User: The target is the YjbR protein from Leptospira.

Target sequence: MKSIEQLQEFCKSLKATTVDVKWESNLVFSVFNKMYCMYGLENGTISFKVPPEEWSEYVSTTGIIPAPYLAKNGWVRCNRLDLLKKQDLERSIRTSYRMVVERLPKKIQNQLFT

Starting minibinder: MPRESYLSPRQREFLRELYRLYKEKFGKNPEDMSDAELRRFFRLHMRAYANGDLDDIDFDSDDFDPTEEELEELRRVLQ

Modelled complex:
Amino acid sequence: MKSIEQLQEFCKSLKATTVDVKWESNLVFSVFNKMYCMYGLENGTISFKVPPEEWSEYVSTTGIIPAPYLAKNGWVRCNRLDLLKKQDLERSIRTSYRMVVERLPKKIQNQLFT
Amino acid sequence: MPRESYLSPRQREFLRELYRLYKEKFGKNPEDMSDAELRRFFRLHMRAYANGDLDDIDFDSDDFDPTEEELEELRRVLQ
């Protein structure tokens, strides 16, 4: 993925996504006020949640670290937007979105029927 | 490579200002705060920093949970 515009277009394709700038300079993508993806506008980093069984694979990749202040909740941080292939980044973000949605109340999950 | 910094200068200043309000109400120095208290304070800080108001609900901030090493950074910032 090569640009913030492409990132926003992809994330907005995920149902009920909202986008906000938080903590001064982070573009935060959320579903029902639960973030699933964060882009650092000043440092060009991209962060998302990963499944526990995939943790070691992500953090062993050069350019990926446990996300500062978020690692205990399963977040990793890529040091640049194009570190992963576009297909791999999209799959990672979609997995993060699904993980966040699955922890929402069932009533809210039912509103996301598509 | 982007500069590796866990907290921006503006984040650090906001953290210190919120801490002054916290200390005024509860009377504790940073060295006297437990790890659990410092984690709770940091989460409140992230909520306030996102919204500018401690009373606002911000579920996006719920995933912040400092490690022991990150708590040491917070203690250094608050000194």
């Amino acid at each position: 993925m090569k640009s913030i515009e492409q990132l926003q277009e992809f994330c907005k394709s995920l149902k009920a996504t909202t986008v906000d700038v938080k903590w001064e300079s982070n573009l935060v993508f959320s579903v029902f006020n639960k973030m699933y993806c964060m882009y650092g506008l000043e440092n060009g980093t991209i962060s998302f949640k990963v499944p526990p069984e995939e943790w070691s694979e992500y953090v062993s990749t050069t350019g990926i670290i446990p996300a500062p202040y978020l690692a205990k909740n399963g977040w990793v941080r890529c040091n640049r937007l194009d570190l992963l292939k576009k297909q791999d980044l999209e799959r990672s973000i979609r997995t993060s979105y699904r993980m966040v949605v699955e922890r929402l109340p069932k009533k809210i999950q039912n509103q996301l029927f598509t | 490579m982007p500069r590796e910094s866990y907290l921006s200068p503006r984040q650090r200043e906001f953290l210190r200002e919120l801490y002054r309000l916290y200390k005024e109400k509860f009377g504790k120095n940073p060295e006297d705060m437990s790890d659990a208290e410092l984690r709770r304070f940091f989460r409140l800080h992230m909520r306030a920093y996102a919204n500018g108001d401690l009373d606002d609900i911000d579920f996006d901030s719920d995933d912040f949970d400092p490690t022991e090493e990150e708590l040491e950074e917070l203690r250094r910032v608050l000194q």

All structures and changes in binding discussed here are computed predictions, not measurements.

The first design is P2→E, in a loop at the binder's N-terminus, where the proline makes no lasting contact with the target. What happens?

Expert: The substitution is predicted to be harmful, so the starting sequence remains the template, the best design so far. The glutamate finds no partner either, and binder D60 loses its backbone hydrogen bond with target N33. The contacts don't explain this distant effect.

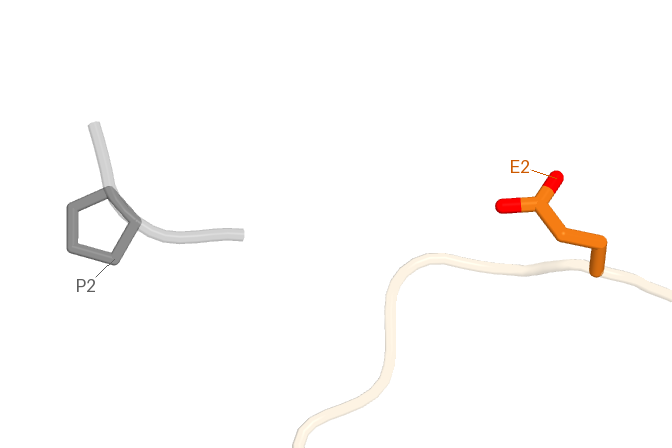
P2→E with the old binder laid onto the new pose, the old side chain gray and the new one orange; target residues, blue in these close-ups, are too distant to appear. Dashes in these pictures mark polar contacts in a single prediction; some don't hold up in repeat predictions, and the text doesn't count them.

User: E73 in the binder's third helix hydrogen-bonds to target Y69. What about E73→L?

Expert: This is predicted to be very harmful, and the binder can no longer be placed reliably on the target. Leucine's side chain cannot form hydrogen bonds, which may be the cause.

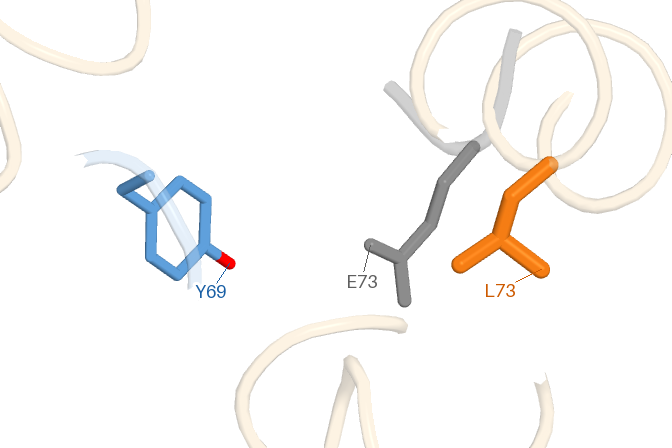
E73→L, with target Y69.

User: How does S61→K fare? This loop serine only grazes target W23.

Expert: It is predicted to be harmful, and the binding mode becomes uncertain. A long, positive side chain may be unwelcome in a loop that faces target lysines such as K34.

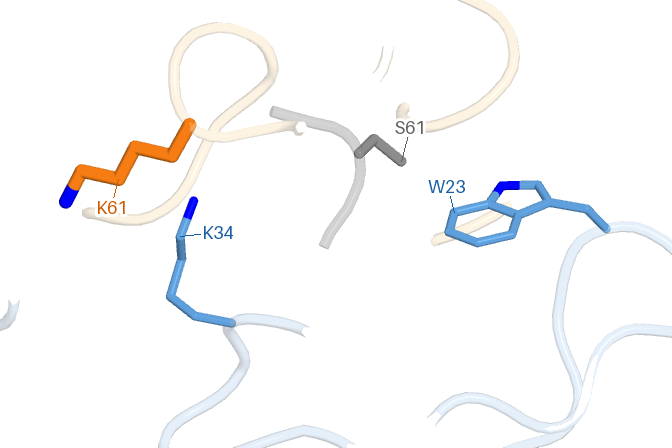
S61→K laid onto the earlier design's pose, with target W23 and K34.

User: Next is D63→P/E70→D. Loop residue D63 forms salt bridges with target K34 and K49 and hydrogen bonds with N73 and W75. E70, in the third helix, rests against target P68 and Y69 and hydrogen-bonds to the Y69 backbone.

Expert: The pair is predicted to be very harmful, leaving no trustworthy model of the complex. Proline removes a charge and constrains the backbone, while aspartate has less reach than glutamate. Either could be responsible.

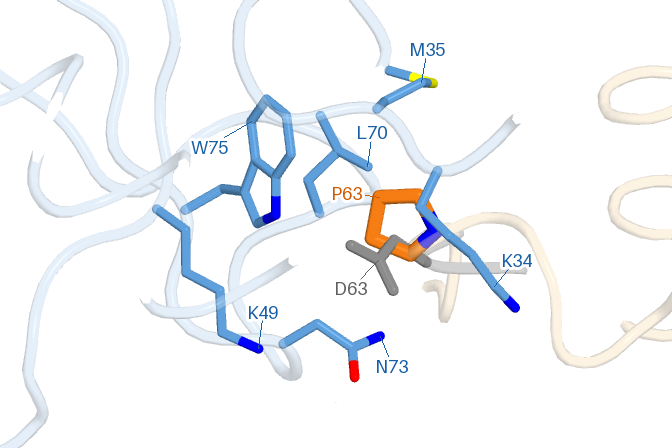
D63→P, with target K34, M35, K49, L70, N73 and W75.

User: F42 in the second helix lies against target Y69. What does F42→W do?

Expert: The prediction is strongly harmful, with no dependable placement of the binder. Tryptophan is still aromatic, but its larger ring system may not fit among the binder residues surrounding that tyrosine.

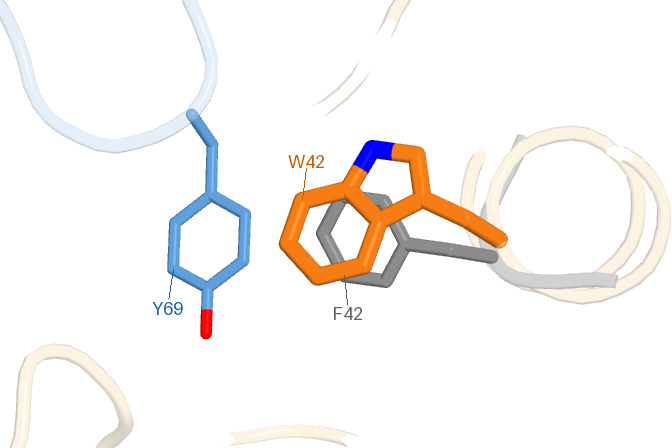
F42→W laid onto the earlier design's pose, with target Y69.

User: Back at the serine that brushes target W23, what about S61→A?

Expert: This one is predicted to be helpful and becomes the template. Alanine makes no persistent target contact, so the interface offers no direct explanation. Taken with the lysine result, it suggests that a small, uncharged side chain suits this loop position.

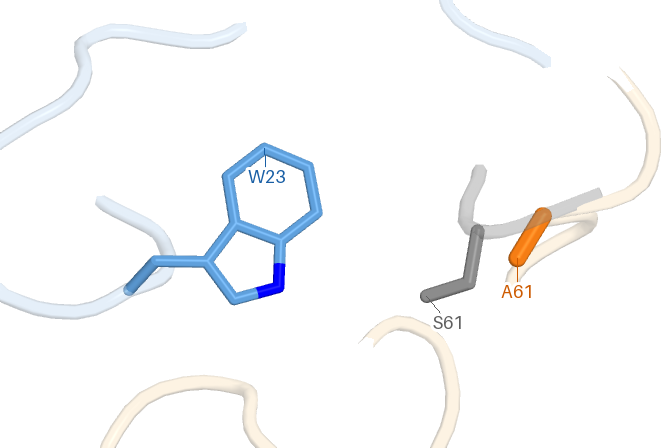
S61→A, with target W23.

User: Now M46→I/N51→D. M46, in the second helix, leans on target W23 and makes a backbone hydrogen bond to it. N51, in the following loop, just reaches target V21.

Expert: Together they are predicted to be harmful and are dropped. I46 still touches W23 but lacks the hydrogen bond, and D51 has no stable partner. Binder S8 gains a hydrogen bond to target E42 and binder F42 meets W23, while binder F59 loses target W23 and M35. The rearranged packing may be the cost, though neither substitution can be singled out.

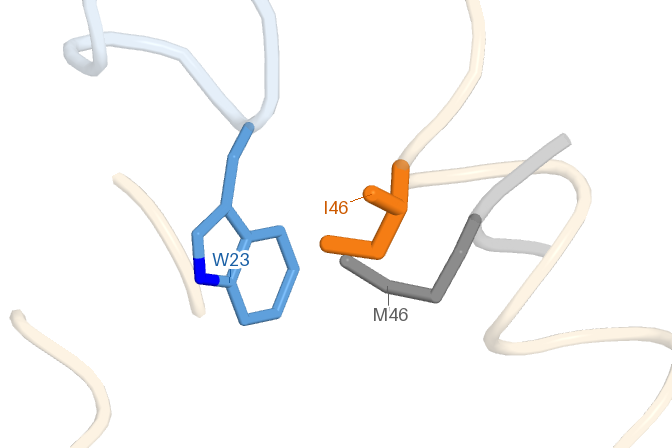
M46→I, with target W23.

User: F42→K/Y49→A changes the second helix. F42 sits against target Y69, while Y49 contacts target W23 and hydrogen-bonds to E24. What is the result?

Expert: A very harmful effect is predicted, and the binder's position becomes unreliable. Both aromatic rings are gone, which probably weakens packing against the target's own rings, but their separate effects are unknown.

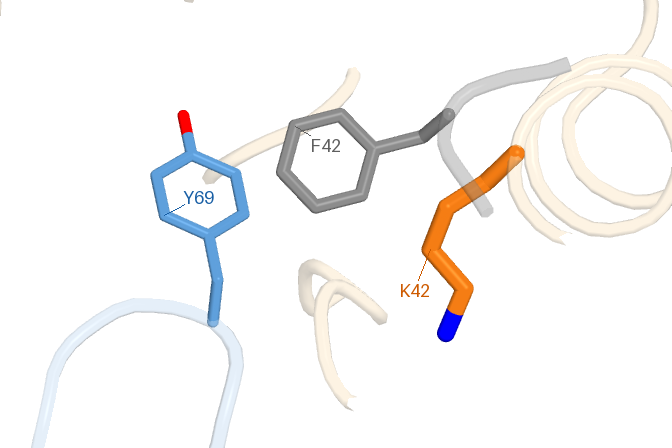
F42→K laid onto the earlier design's pose, with target Y69.

User: And E70→A by itself? In the template, the glutamate touches target Y69 and hydrogen-bonds to its backbone.

Expert: That is predicted to be very harmful too, with no convincing bound arrangement. Alanine can neither make that bond nor cover as much surface. Glutamate's length and polar tip both plausibly matter, which would also fit the earlier design containing aspartate here.

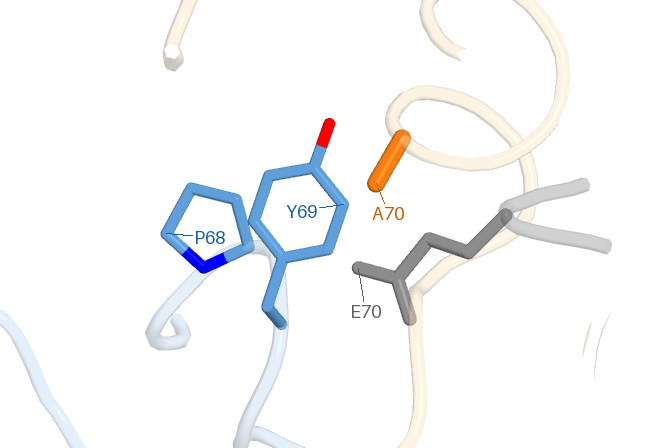
E70→A, with target P68 and Y69.

User: F14, in the first helix, has no regular contact with the target. How does F14→R turn out?

Expert: It is predicted to be helpful, and it joins A61 in the template. The arginine forms a salt bridge with target E24. Elsewhere, binder D58 gains hydrogen bonds to target N33, and binder F59 loses touch with target M35. A long, positive side chain can reach an acid that phenylalanine cannot pair with, which may account for the gain.

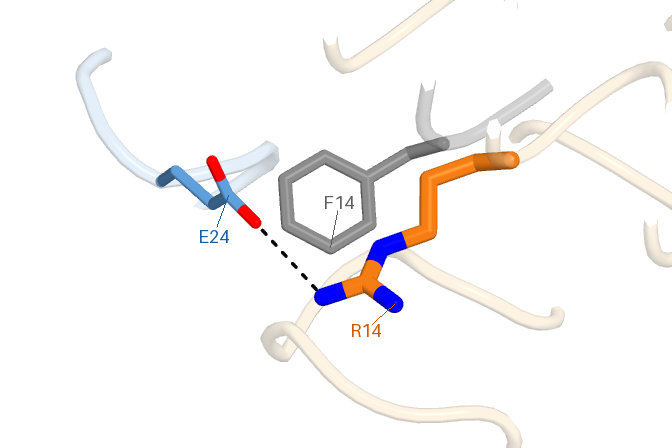
F14→R, with target E24.

User: Loop residue D62 makes only glancing contact with target N73. What about D62→H?

Expert: The substitution is predicted to be very harmful. Histidine merely skims target K34 and N73. Binder Q11 and Y49 pick up contacts around target W23 and E24, but the binder loses the R14 salt bridge, A50's backbone bond with W23 and N51's hydrogen bond to target K22. The aspartate may support the loop's shape or complement nearby lysines without bonding to them directly.

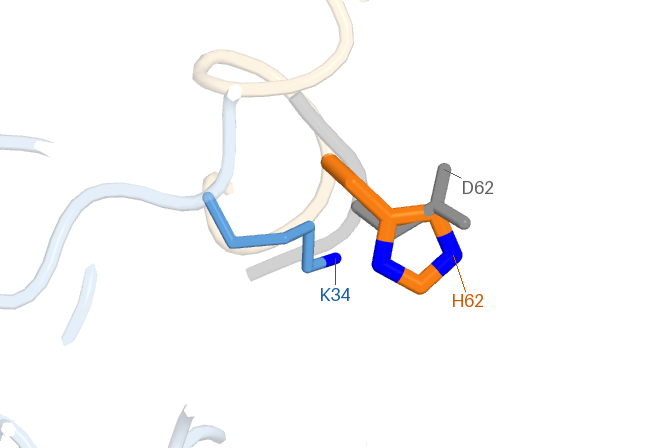
D62→H, with target K34.

User: Then comes T67→S/L74→I. T67, in the loop before the third helix, rests on target K72, and L74, within that helix, rests on target Y69.

Expert: This combination is predicted to be helpful, and both substitutions enter the template. S67 only brushes K72, and I74 has no sustained target contact. These reduced contacts don't explain the improvement, and it cannot be assigned to either substitution alone.

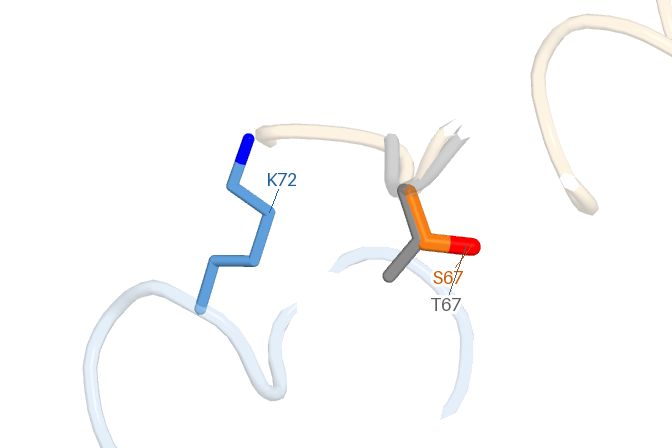
T67→S, with target K72.

User: In this template, loop residue D60 makes a backbone hydrogen bond with target N33 and a salt bridge with K34. What does D60→E do?

Expert: Although the charge is unchanged, it is predicted to be very harmful. The glutamate pairs with target K22, touches N33 and hydrogen-bonds to S30, but also approaches the negative target D20. Binder Y49 gains contact with target W23, while binder D58 loses its bonds to N33 and D63 its bridge to K34. The extra methylene seems to shift the loop out of its network of polar contacts.

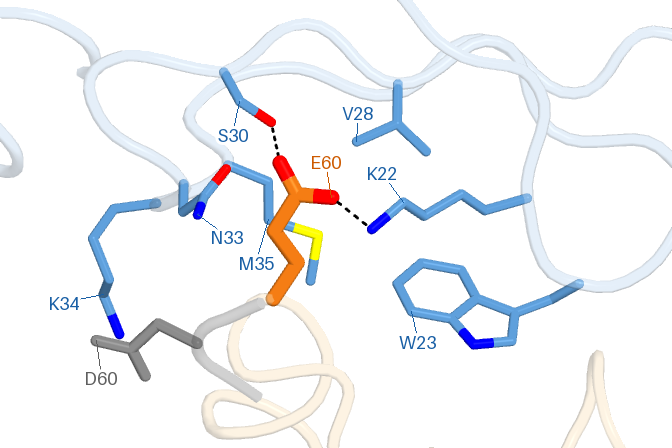
D60→E, with target K22, W23, V28, S30, N33, K34 and M35.

User: Its neighbor F59 nestles against target K22 and W23. How about F59→V?

Expert: Here the prediction is strongly harmful. Valine hardly reaches either residue, binder D60 loses its backbone bond with target N33, and binder D63 loses its bridge to target K34. The large ring probably braces the loop so that its acidic residues line up with their partners.

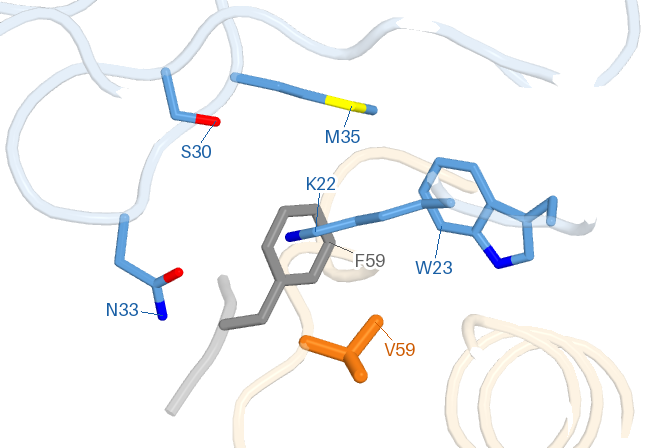
F59→V, with target K22, W23, S30, N33 and M35.

User: L7, in the binder's N-terminal loop, lies against target Y69. What comes of L7→A?

Expert: It is predicted to be harmful, though less so than F59→V. Alanine keeps only a faint contact with Y69, so the likely cost is lost hydrophobic cover over the tyrosine.

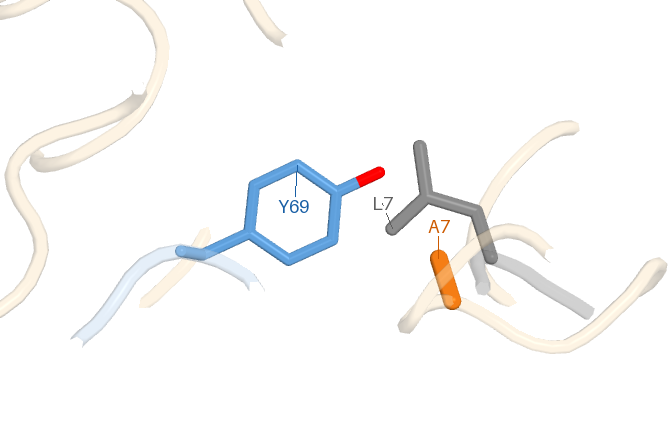
L7→A, with target Y69.

User: What about Y6→L/F64→L? Both are loop residues, with Y6 against target P68 and Y69, and F64 among target W23, M35, Y69 and L70.

Expert: The two together are predicted to be very harmful. L6 contacts target W23, M38 and Y69 but not P68, and L64 keeps its predecessor's partners except M35. Binder D56 gains a salt bridge with target K22 and binder F59 regains M35, while binder D58 loses its bonds to target N33. Leucines may fill this surface less well than flat rings, although the blame cannot be divided between them.

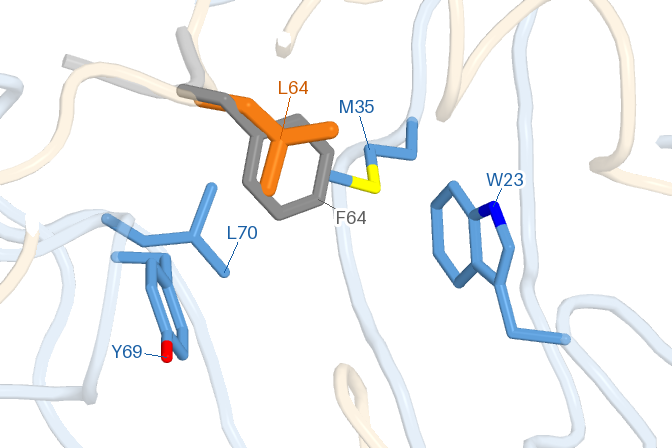
F64→L, with target W23, M35, Y69 and L70.

User: Which design is best overall?

Expert: The one carrying F14→R/S61→A/T67→S/L74→I. Its predicted binding is much better than the starting design's, and its interface is modelled with confidence.

Final sequence: MPRESYLSPRQRERLRELYRLYKEKFGKNPEDMSDAELRRFFRLHMRAYANGDLDDIDFDADDFDPSEEELEEIRRVLQ

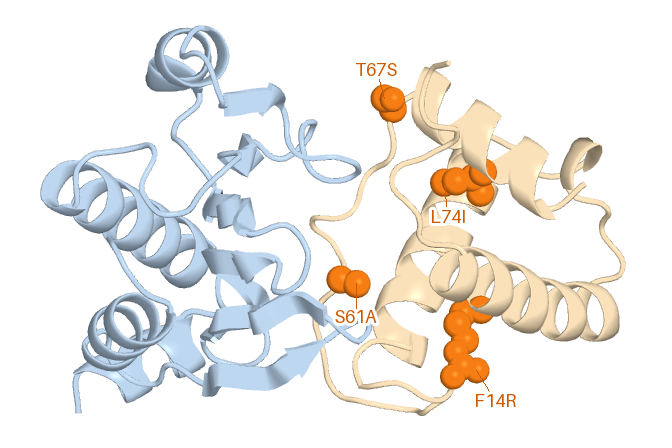
The whole final complex, with the target pale blue, the binder pale orange and the side chains that differ from the start as orange spheres.

User: So what does this target want from a binder?

Expert: The predictions favor well-fitted hydrophobic side chains around target W23 and Y69. Binder Y6, L7, F42 and P66 surround Y69, binder M46, A50 and F59 meet W23, and F64 spans both. Glutamate is favored at binder position 70, where it bonds to the Y69 backbone.

They also favor an acidic binder loop along the target's lysines, with D60 at K34, D63 at K34 and K49, and D65 at K72, while D58 bonds to target N33. Target E24 suits a positive partner. Arginine at binder position 14 is predicted to help, although R10 holds the salt bridge in the final model. Alanine is favored at 61, and S67 and I74 are supported only as a pair.

The predictions argue against shrinking binder L7, F59 or E70, enlarging F42, lengthening D60, or placing glutamate at 2, lysine at 61, histidine at 62 or leucine at 73. Side chain size appears to matter as much as chemical class, and even residues with little target contact can shift the predicted binding.